The target is ATP phosphoribosyltransferase from Xylariomycetidae.

Target sequence: MNTMASAMKRFKLVFFVPPSSLSQCKDAIFAAGAGRYPGPGNYTECCWTSLGTGQFRPGDTAKPHLGKVGEVEQVEEVRVETLCMGEDVVKKAVEALKSAHPYEEPAYEVYKLEDY

Starting minibinder sequence: MTAAERIRAVIEDEGASDEDVARRLLRILEENPELSEEEEEAQRQAMKVFFRLAREDPKGREFYDRHRYNTLFGQGNQEERIAFAREALEAAQ

This is the structural model for those sequences.
């Protein structure tokens, strides 16, 4: 029995970060164990990044720091995605992300991966 | 000391519990309801303490889920910060 494979769930961590803070967030999540692929190559610090434009429209009850109520605002951000092997790794990576990210609460999602 | 410097000093006190840090930060937020851009960054860092406190406490998790969407895209404001910080600290006690 491969106990690691049979007990381990895999997750994709996706988050969005201003370009100026990309390196600090990557360093934090990699130190927490994200971006590691088990196997003969033993690759680490693995992620995919894409520079893009995020957007939002503050609602009528918002008090926005950036933008104006009722108007669409656009911001330059990097989308980052990385593999997390196991629940303990993804939990640690999310906490590391929240500590390193410039925002009070970052935009992020955790996707549970199927084994095909 | 500026409010930003006070916040940083409190956060960097490695010997203090999260609850003690949170009480000291709440006092600073309440004493400084108006912010410069420099203080805005320090307050965002302070708010991470309250968000952590809320999401790690079973009693605090419900209002963390209710309020977390107010700060997406860096959109926190001081009035909401103070209100959330008070609730997070109360829930942790």
């Amino acid at each position: 029995m491969n106990t690691m494979a049979s007990a381990m769930k895999r997750f994709k961590l996706v988050f969005f970060v201003p370009p100026s803070s990309l390196s600090q967030c990557k360093d934090a999540i990699f130190a927490a164990g994200a971006g590691r692929y088990p196997g003969p190559g033993n690759y680490t610090e693995c992620c995919w990044t894409s520079l893009g434009t995020g957007q939002f429209r503050p609602g009528d009850t918002a008090k926005p720091h950036l933008g104006k109520v009722g108007e669409v605002e656009q911001v330059e951000e990097v989308r980052v995605e990385t593999l997390c092997m196991g629940e303990d790794v993804v939990k640690k990576a999310v906490e590391a992300l929240k500590s390193a990210h410039p925002y009070e609460e970052p935009a992020y999602e955790v996707y549970k991966l199927e084994d095909y | 000391m500026t409010a930003a410097e006070r916040i940083r000093a409190v956060i960097e006190d490695e010997g203090a519990s999260d609850e003690d840090v949170a009480r000291r930060l709440l006092r600073i937020l309440e004493e400084n309801p108006e912010l410069s851009e420099e203080e805005e960054e320090a307050q965002r860092q302070a708010m991470k303490v309250f968000f952590r406190l809320a999401r790690e406490d079973p009693k605090g998790r419900e209002f963390y889920d209710r309020h977390r969407y107010n700060t997406l895209f860096g959109q926190g404001n001081q009035e909401e910060r103070i209100a959330f910080a008070r609730e997070a600290l109360e829930a942790a006690q």

All structures and binding outcomes here are predictions from modeled interfaces, not measurements.

## Mutant 1: Glu40Ala/Asn77Phe

The binder's Glu40, in helix 3, rested against the target's His65, and its loop residue Asn77 lay against the target's Lys63. I'd call Glu40Ala/Asn77Phe a predicted loss for binding, and the parent sequence stayed. The mutant could not be placed reliably on the target. Losing polar side chains beside this target loop may have hurt, but neither substitution was tested alone.

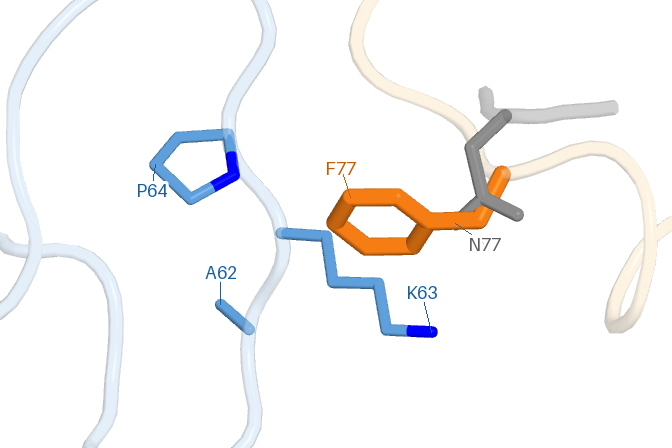
Asn77Phe near the target's Ala62, Lys63 and Pro64, with the old side chain gray, the new one orange and target residues blue. In every panel, a dashed line is a polar contact in that particular model; some don't hold up in repeat predictions, and the text doesn't count them.

## Mutant 2: Phe63Leu

The binder's Phe63, in helix 4, had no consistent contact with the target. Swapping in leucine left a stronger predicted binder, which became the parent sequence.

Leu63 made no consistent contact either, but the target's Glu105 changed partners. It lost a salt bridge to the binder's Arg68 and gained one to Arg55, while its backbone picked up a hydrogen bond from the binder's Thr71. The smaller side chain may have let the helices settle differently.

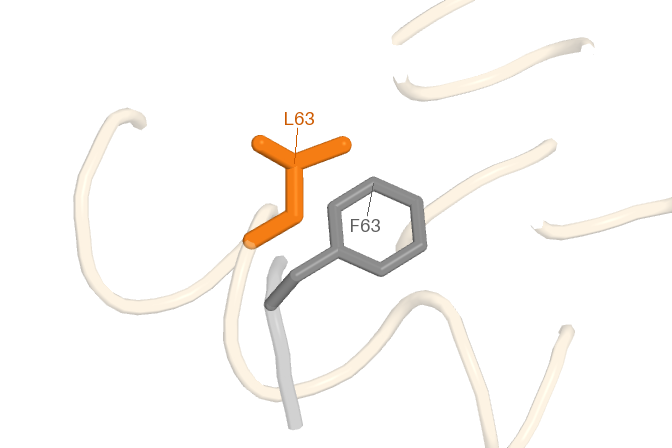
Phe63Leu, with no target residue close enough to be drawn.

## Mutant 3: Gly74Trp

The binder's loop residue Gly74 only grazed the target's His65 and Tyr103. With Gly74Trp introduced, the computed verdict was severe impairment, and the parent sequence was kept. No dependable bound arrangement emerged. Tryptophan was probably too bulky for the space, and the loop may also have needed backbone angles that glycine adopts most easily.

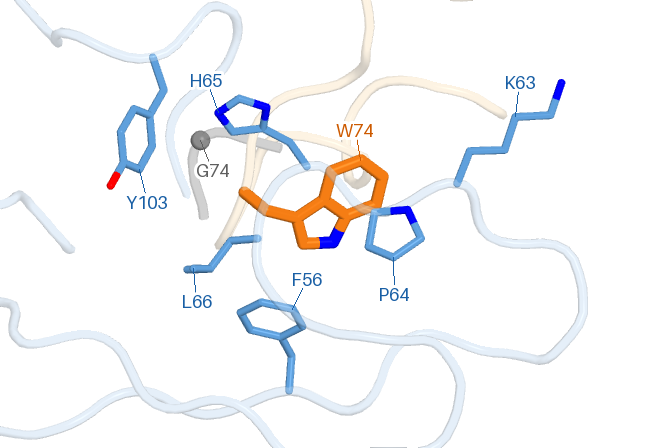
Gly74Trp laid onto the parent's pose, among the target's Phe56, His65, Leu66 and Tyr103.

## Mutant 4: Arg68Leu

Arg68, in the binder's helix 4, by now just brushed the target's Glu105 and Tyr108. Put simply, Arg68Leu was predicted to make the binder stick far less tightly, so it was dropped. Its position on the target became uncertain. Such faint contacts hardly explain the loss, though a positive charge near the acidic Glu105 may have helped even without a steady salt bridge.

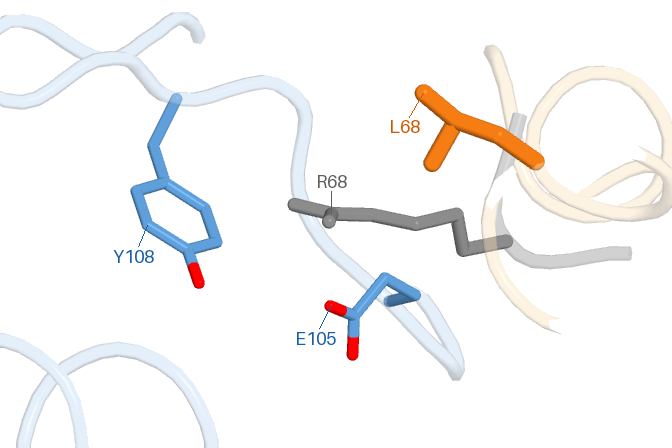
Arg68Leu beside the target's Glu105 and Tyr108.

## Mutant 5: Val21Lys/Leu72Ile

Val21, in the binder's helix 2, had no lasting target contact, while its loop residue Leu72 leaned on the target's Ala107. By prediction, Val21Lys/Leu72Ile may well have bound more tightly than the parent sequence, and both substitutions were carried forward.

Lys21 stayed out of the interface, and Ile72 reached the target's Pro106 as well as Ala107. Isoleucine branches closer to the backbone, which may have suited this small nonpolar patch, though the credit cannot be divided between the two changes.

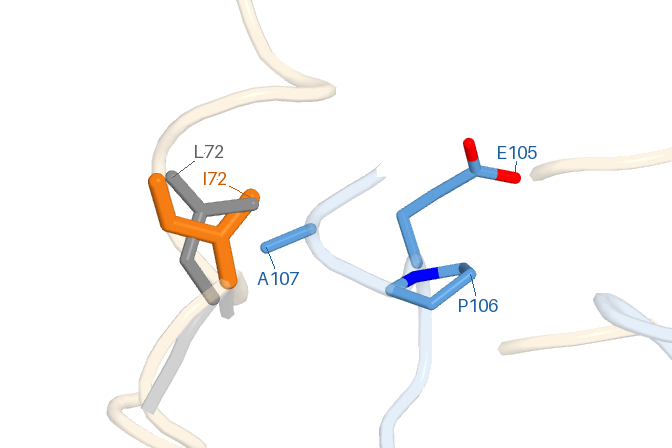
Leu72Ile next to the target's Glu105, Pro106 and Ala107.

## Mutant 6: Gln75Asn

The binder's loop residue Gln75 sat against the target's Phe56 and Leu66 and hydrogen-bonded to the backbone of His65 and Leu66. I'd call Gln75Asn about neutral for predicted binding, and the parent sequence remained.

One carbon shorter, Asn75 lost the hydrogen bonds and only skimmed those residues. The bonds may have been worth little overall, since polar groups give up bonds to water to form them.

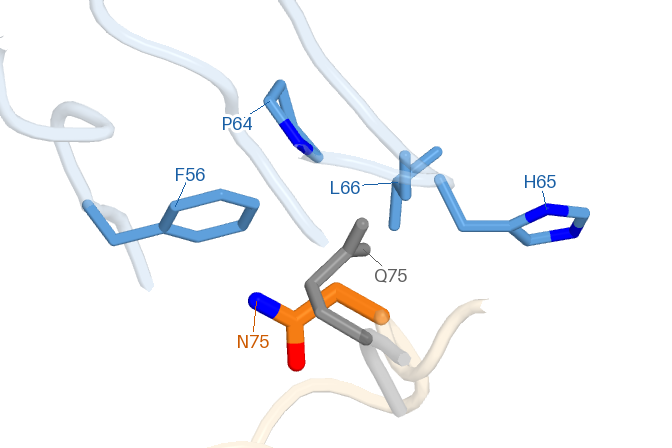
Gln75Asn with the target's Phe56, Pro64, His65 and Leu66.

## Mutant 7: Arg55Lys

Arg55, in the binder's helix 3, formed salt bridges with the target's Glu95 and Glu105 while lying against the positively charged Lys98. Swapping in lysine left a much weaker predicted binder, which was set aside.

Lys55 hydrogen-bonded to the target's Tyr108, but it lost the salt bridges and remained near Lys98. The binder's Ile72 also slipped off the target's Pro106. Charge alone was apparently not enough: arginine's broad guanidinium group could probably span the glutamates in a way that lysine's single amine could not.

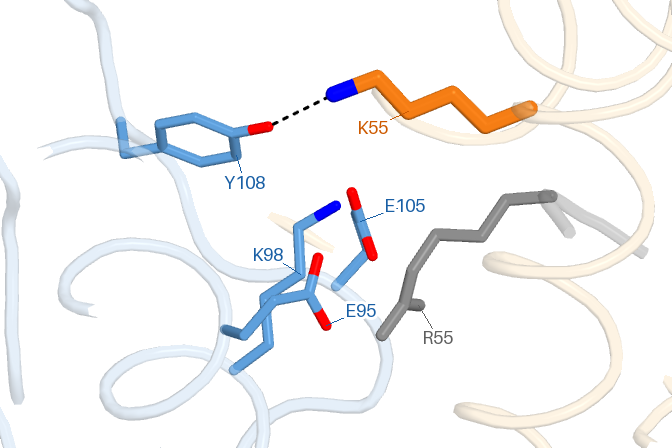
Arg55Lys among the target's Glu95, Lys98, Glu105 and Tyr108.

## Mutant 8: Phe51Ala/Phe73Val

The binder's Phe51, in helix 3, covered the target's Glu104 and Glu105, and its loop residue Phe73 nestled against the target's Gln55, Phe56 and Val75. Once Phe51Ala/Phe73Val was introduced, the modeled verdict was heavy impairment, and the parent sequence stood. The mutant had no convincing docked position. Removing both rings probably stripped away much close packing, although either loss could have dominated.

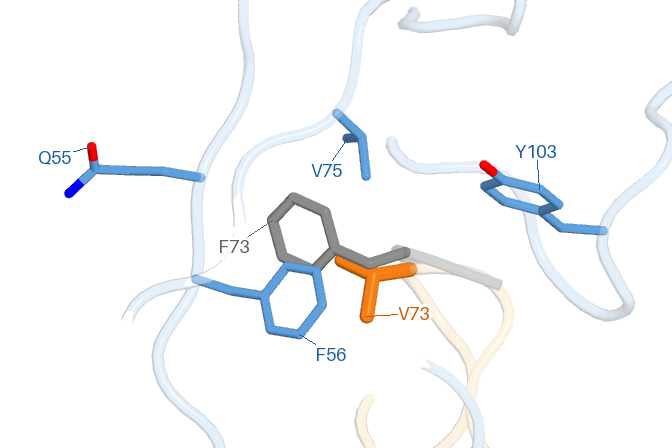
Phe73Val near the target's Gln55, Phe56, Val75 and Tyr103.

## Mutant 9: Gln78Pro

Gln78, at the start of the binder's helix 5, made no regular contact with the target. Put simply, Gln78Pro was expected to leave the binder sticking about as before, and it was not adopted. Pro78 made no regular contact either. Proline is often tolerated in a helix's first turn, where its missing backbone NH is not needed.

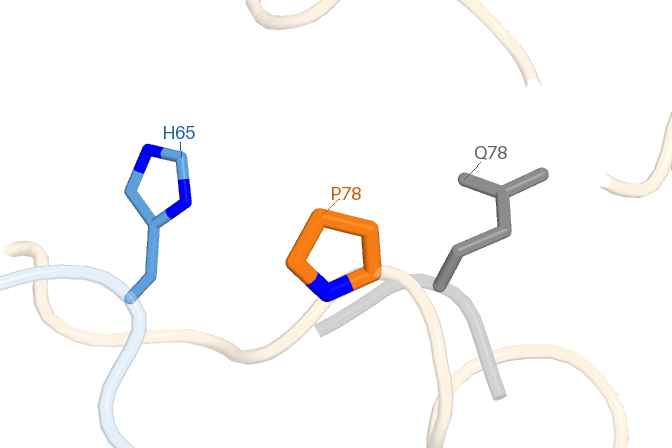
Gln78Pro near the target's His65.

## Mutant 10: Met47Pro/Arg81His

Both binder residues met the target's Glu104: Met47 pressed against it from helix 3, and Arg81 formed a salt bridge from helix 5. The Met47Pro/Arg81His mutant may well have bound far less tightly than the parent sequence, going by the prediction, and it was discarded.

Pro47 still touched Glu104, and His81 lay against it with a hydrogen bond in place of the salt bridge. The binder's Arg44 and Lys48 lost their packing against Glu104, and Arg44 also left the target's Tyr103. A mid-helix proline may have distorted helix 3, while the mostly neutral histidine offered less attraction to the glutamate.

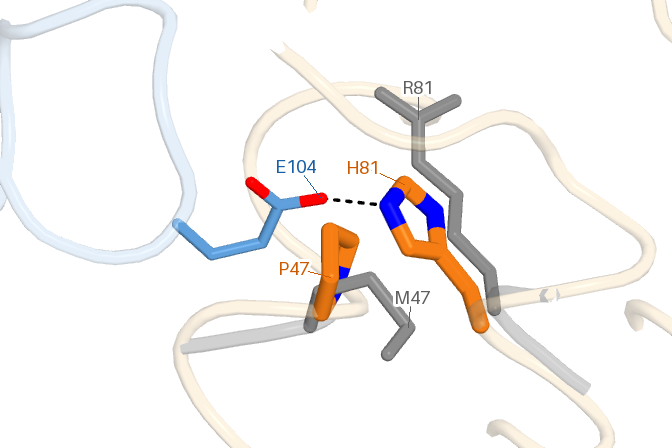
Met47Pro/Arg81His around the target's Glu104, with the old binder laid onto the new pose.

## Mutant 11: Thr71Asp/Ile72Leu

Thr71, in the binder's helix 4, touched the target's Glu104 and hydrogen-bonded to the backbone of Glu105. Its neighbor Ile72 rested on the target's Pro106 and Ala107. I'd call Thr71Asp/Ile72Leu a large predicted loss, and neither change was kept.

The modeling found no trustworthy binding mode. Because earlier parents had docked with Leu72, Asp71 is the likelier cause, as it would put a negative charge beside the target's glutamates.

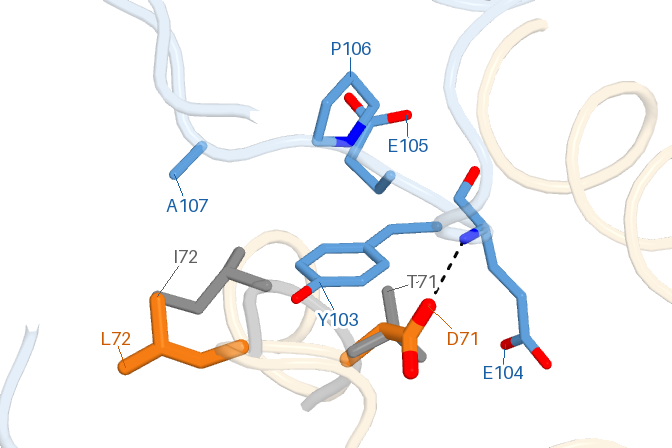
Thr71Asp/Ile72Leu along the target's stretch from Tyr103 to Ala107.

## Mutant 12: Glu41Ala/Asp57Ser/Phe73Tyr/Gln78Pro

Of these binder residues, only Phe73 consistently touched the target, at Gln55, Phe56 and Val75. Glu41 sat in helix 3, Asp57 in a loop and Gln78 in helix 5. Swapping in all four substitutions gave a stronger predicted binder and a new parent sequence.

Tyr73 stayed against the target's Gln55 and Phe56, gave up Val75 and added a hydrogen bond to the Gln55 backbone. The other three still made no steady contact, and the binder's Glu56 was no longer close to the like-charged target Glu95. The new hydrogen bond could have helped, as could shedding negative charge, but only Gln78Pro had been tested alone, with little effect.

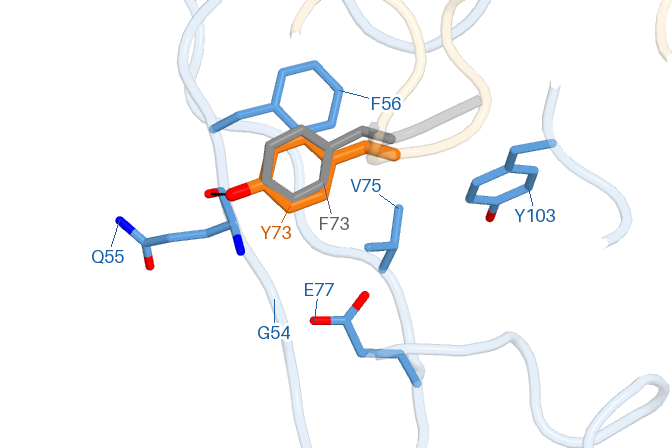
Phe73Tyr beside the target's Gln55, Phe56, Val75 and Tyr103.

## Mutant 13: Lys48Ala/Gln75Tyr

Lys48, in the binder's helix 3, hydrogen-bonded to the backbone of the target's Lys98, Ser99 and His101 and lay along Glu104. The binder's Gln75 now only brushed the target's Phe56, Pro64, His65 and Leu66. With Lys48Ala/Gln75Tyr in place, the predicted verdict was major impairment, so the parent sequence was retained.

The complex could not be modeled with confidence. Lysine's amine had probably capped the exposed carbonyls at the end of a target helix, which alanine cannot do. The bulky Tyr75 may also have crowded the target's loop.

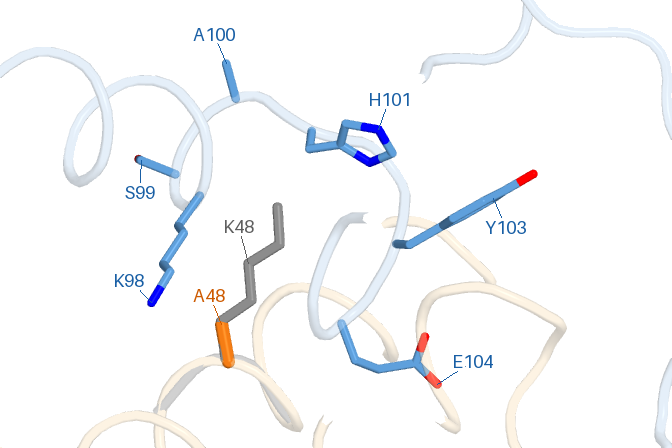
Lys48Ala laid onto the parent's pose, near the target's Lys98, Ser99, His101 and Glu104.

## Mutant 14: Glu40Tyr/Met47Phe/Ile72Arg/Tyr73Gln

The binder's Glu40 grazed the target's His65, Met47 touched Glu104, Ile72 covered Pro106 and Ala107, and Tyr73 held Gln55 and Phe56. Put simply, this combination was predicted to stick less tightly, and it went no further.

Tyr40 and Phe47 lay against the same partners, but the binder's loop found new ones. Arg72 met the target's Phe56 and Tyr103 and formed a salt bridge with Glu77. Gln73 touched the target's Phe56 and Pro64 and bonded backbone to backbone with His65 and Leu66.

The target's Glu104 traded its salt bridge with the binder's Arg81 for one with Arg44. The binder's Glu37 and Gln45 gained hydrogen bonds, while Asn77 lost its bond to the target's Lys63 backbone. The new contacts apparently did not repay those lost, though no single substitution can be blamed.

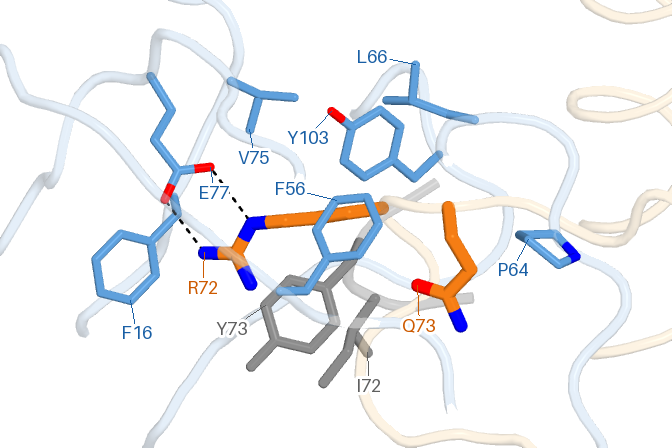
Ile72Arg/Tyr73Gln near the target's Phe56, Leu66, Glu77 and Tyr103, with the old binder laid onto the new pose.

## Mutant 15: Arg81Tyr

The binder's Arg81 formed a salt bridge with the target's Glu104. Taken alone, Arg81Tyr may well have bound less tightly than the parent sequence in the model, and arginine stayed.

Tyr81 hydrogen-bonded to Glu104, and the binder's Tyr73 picked up the target's Val75. A neutral partner seemed a poor replacement for a charged one, which also fits the earlier mutant containing His81.

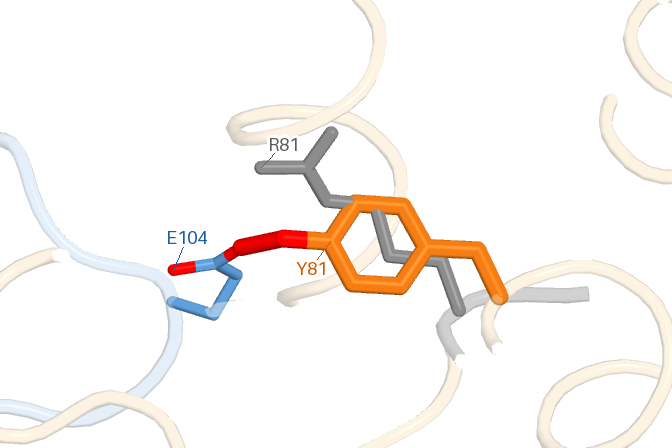
Arg81Tyr beside the target's Glu104.

## Mutant 16: Gln75Asn

In the current parent sequence, the binder's Gln75 had only glancing contact with the target's Phe56, Pro64, His65 and Leu66. I'd call Gln75Asn a predicted win here, and it was carried forward.

Asn75 settled against the target's Leu66, and the binder's Pro78 now rested on the target's His65. In mutant 6, the same substitution had cost hydrogen bonds and changed little. This time glutamine had no such bonds to lose, and the shorter side chain may have let Pro78 move closer.

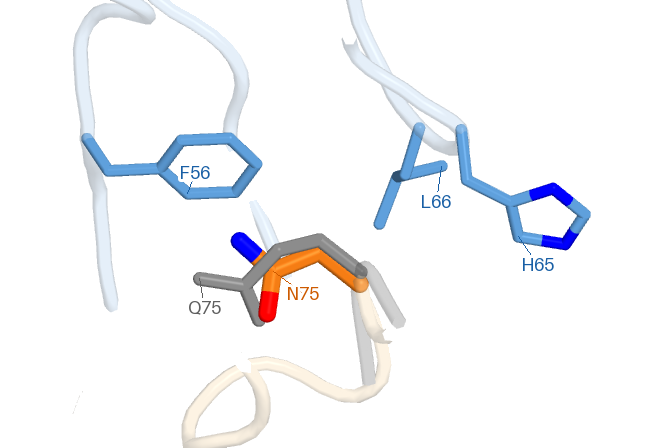
Gln75Asn with the target's Phe56, His65 and Leu66.

## Mutant 17: Glu80Val

Glu80, in the binder's helix 5, made slight contact with the target's Lys63. Swapping in valine left a weaker predicted binder, so the parent sequence was kept. Val80 had no steady target contact. The glutamate may have supplied a loose attraction to the lysine, and valine is also less comfortable in a helix.

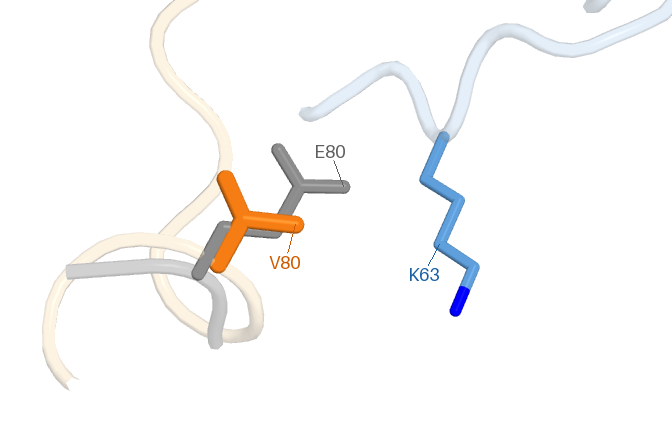
Glu80Val near the target's Lys63.

## What this target wants

The best design was mutant 16, predicted to bind far better than the start and with a confidently modeled interface. It carried Val21Lys/Glu41Ala/Asp57Ser/Phe63Leu/Leu72Ile/Phe73Tyr/Gln75Asn/Gln78Pro.

Final sequence: MTAAERIRAVIEDEGASDEDKARRLLRILEENPELSEEEEAAQRQAMKVFFRLARESPKGRELYDRHRYNTIYGNGNPEERIAFAREALEAAQ

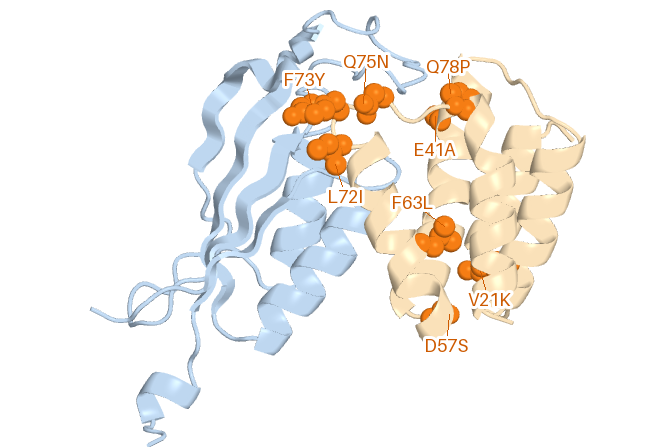
The final complex, with the target pale blue, the binder pale orange and side chains that differ from the start as orange spheres.

The predictions favor a binder that surrounds the target's Glu104 and Glu105 with positive charge and close packing. On the binder, that means Arg55 reaching the target's Glu95 and Glu105, Arg81 pairing with Glu104, and Arg68 nearby. Arg44, Met47 and Phe51 supply packing, Tyr64 and Thr71 add hydrogen bonds, and Lys48 caps the target's backbone around Lys98 to His101.

In the binder's loop, they favor nonpolar Ile72 against the target's Pro106 and Ala107, aromatic Tyr73 against Gln55 and Phe56, and a tiny Gly74. Compact Asn75, Asn77 and Pro78 follow the target's Lys63 to Leu66 loop, with the binder's acidic Glu80 close by.

They disfavor bulk at binder position 74 and replacing the arginines at 55, 68 or 81, even with lysine at 55. Less certainly, since these changes came in combinations, they argue against an acid at 71, proline within helix 3, and trimming Lys48 or the rings at 51 and 73.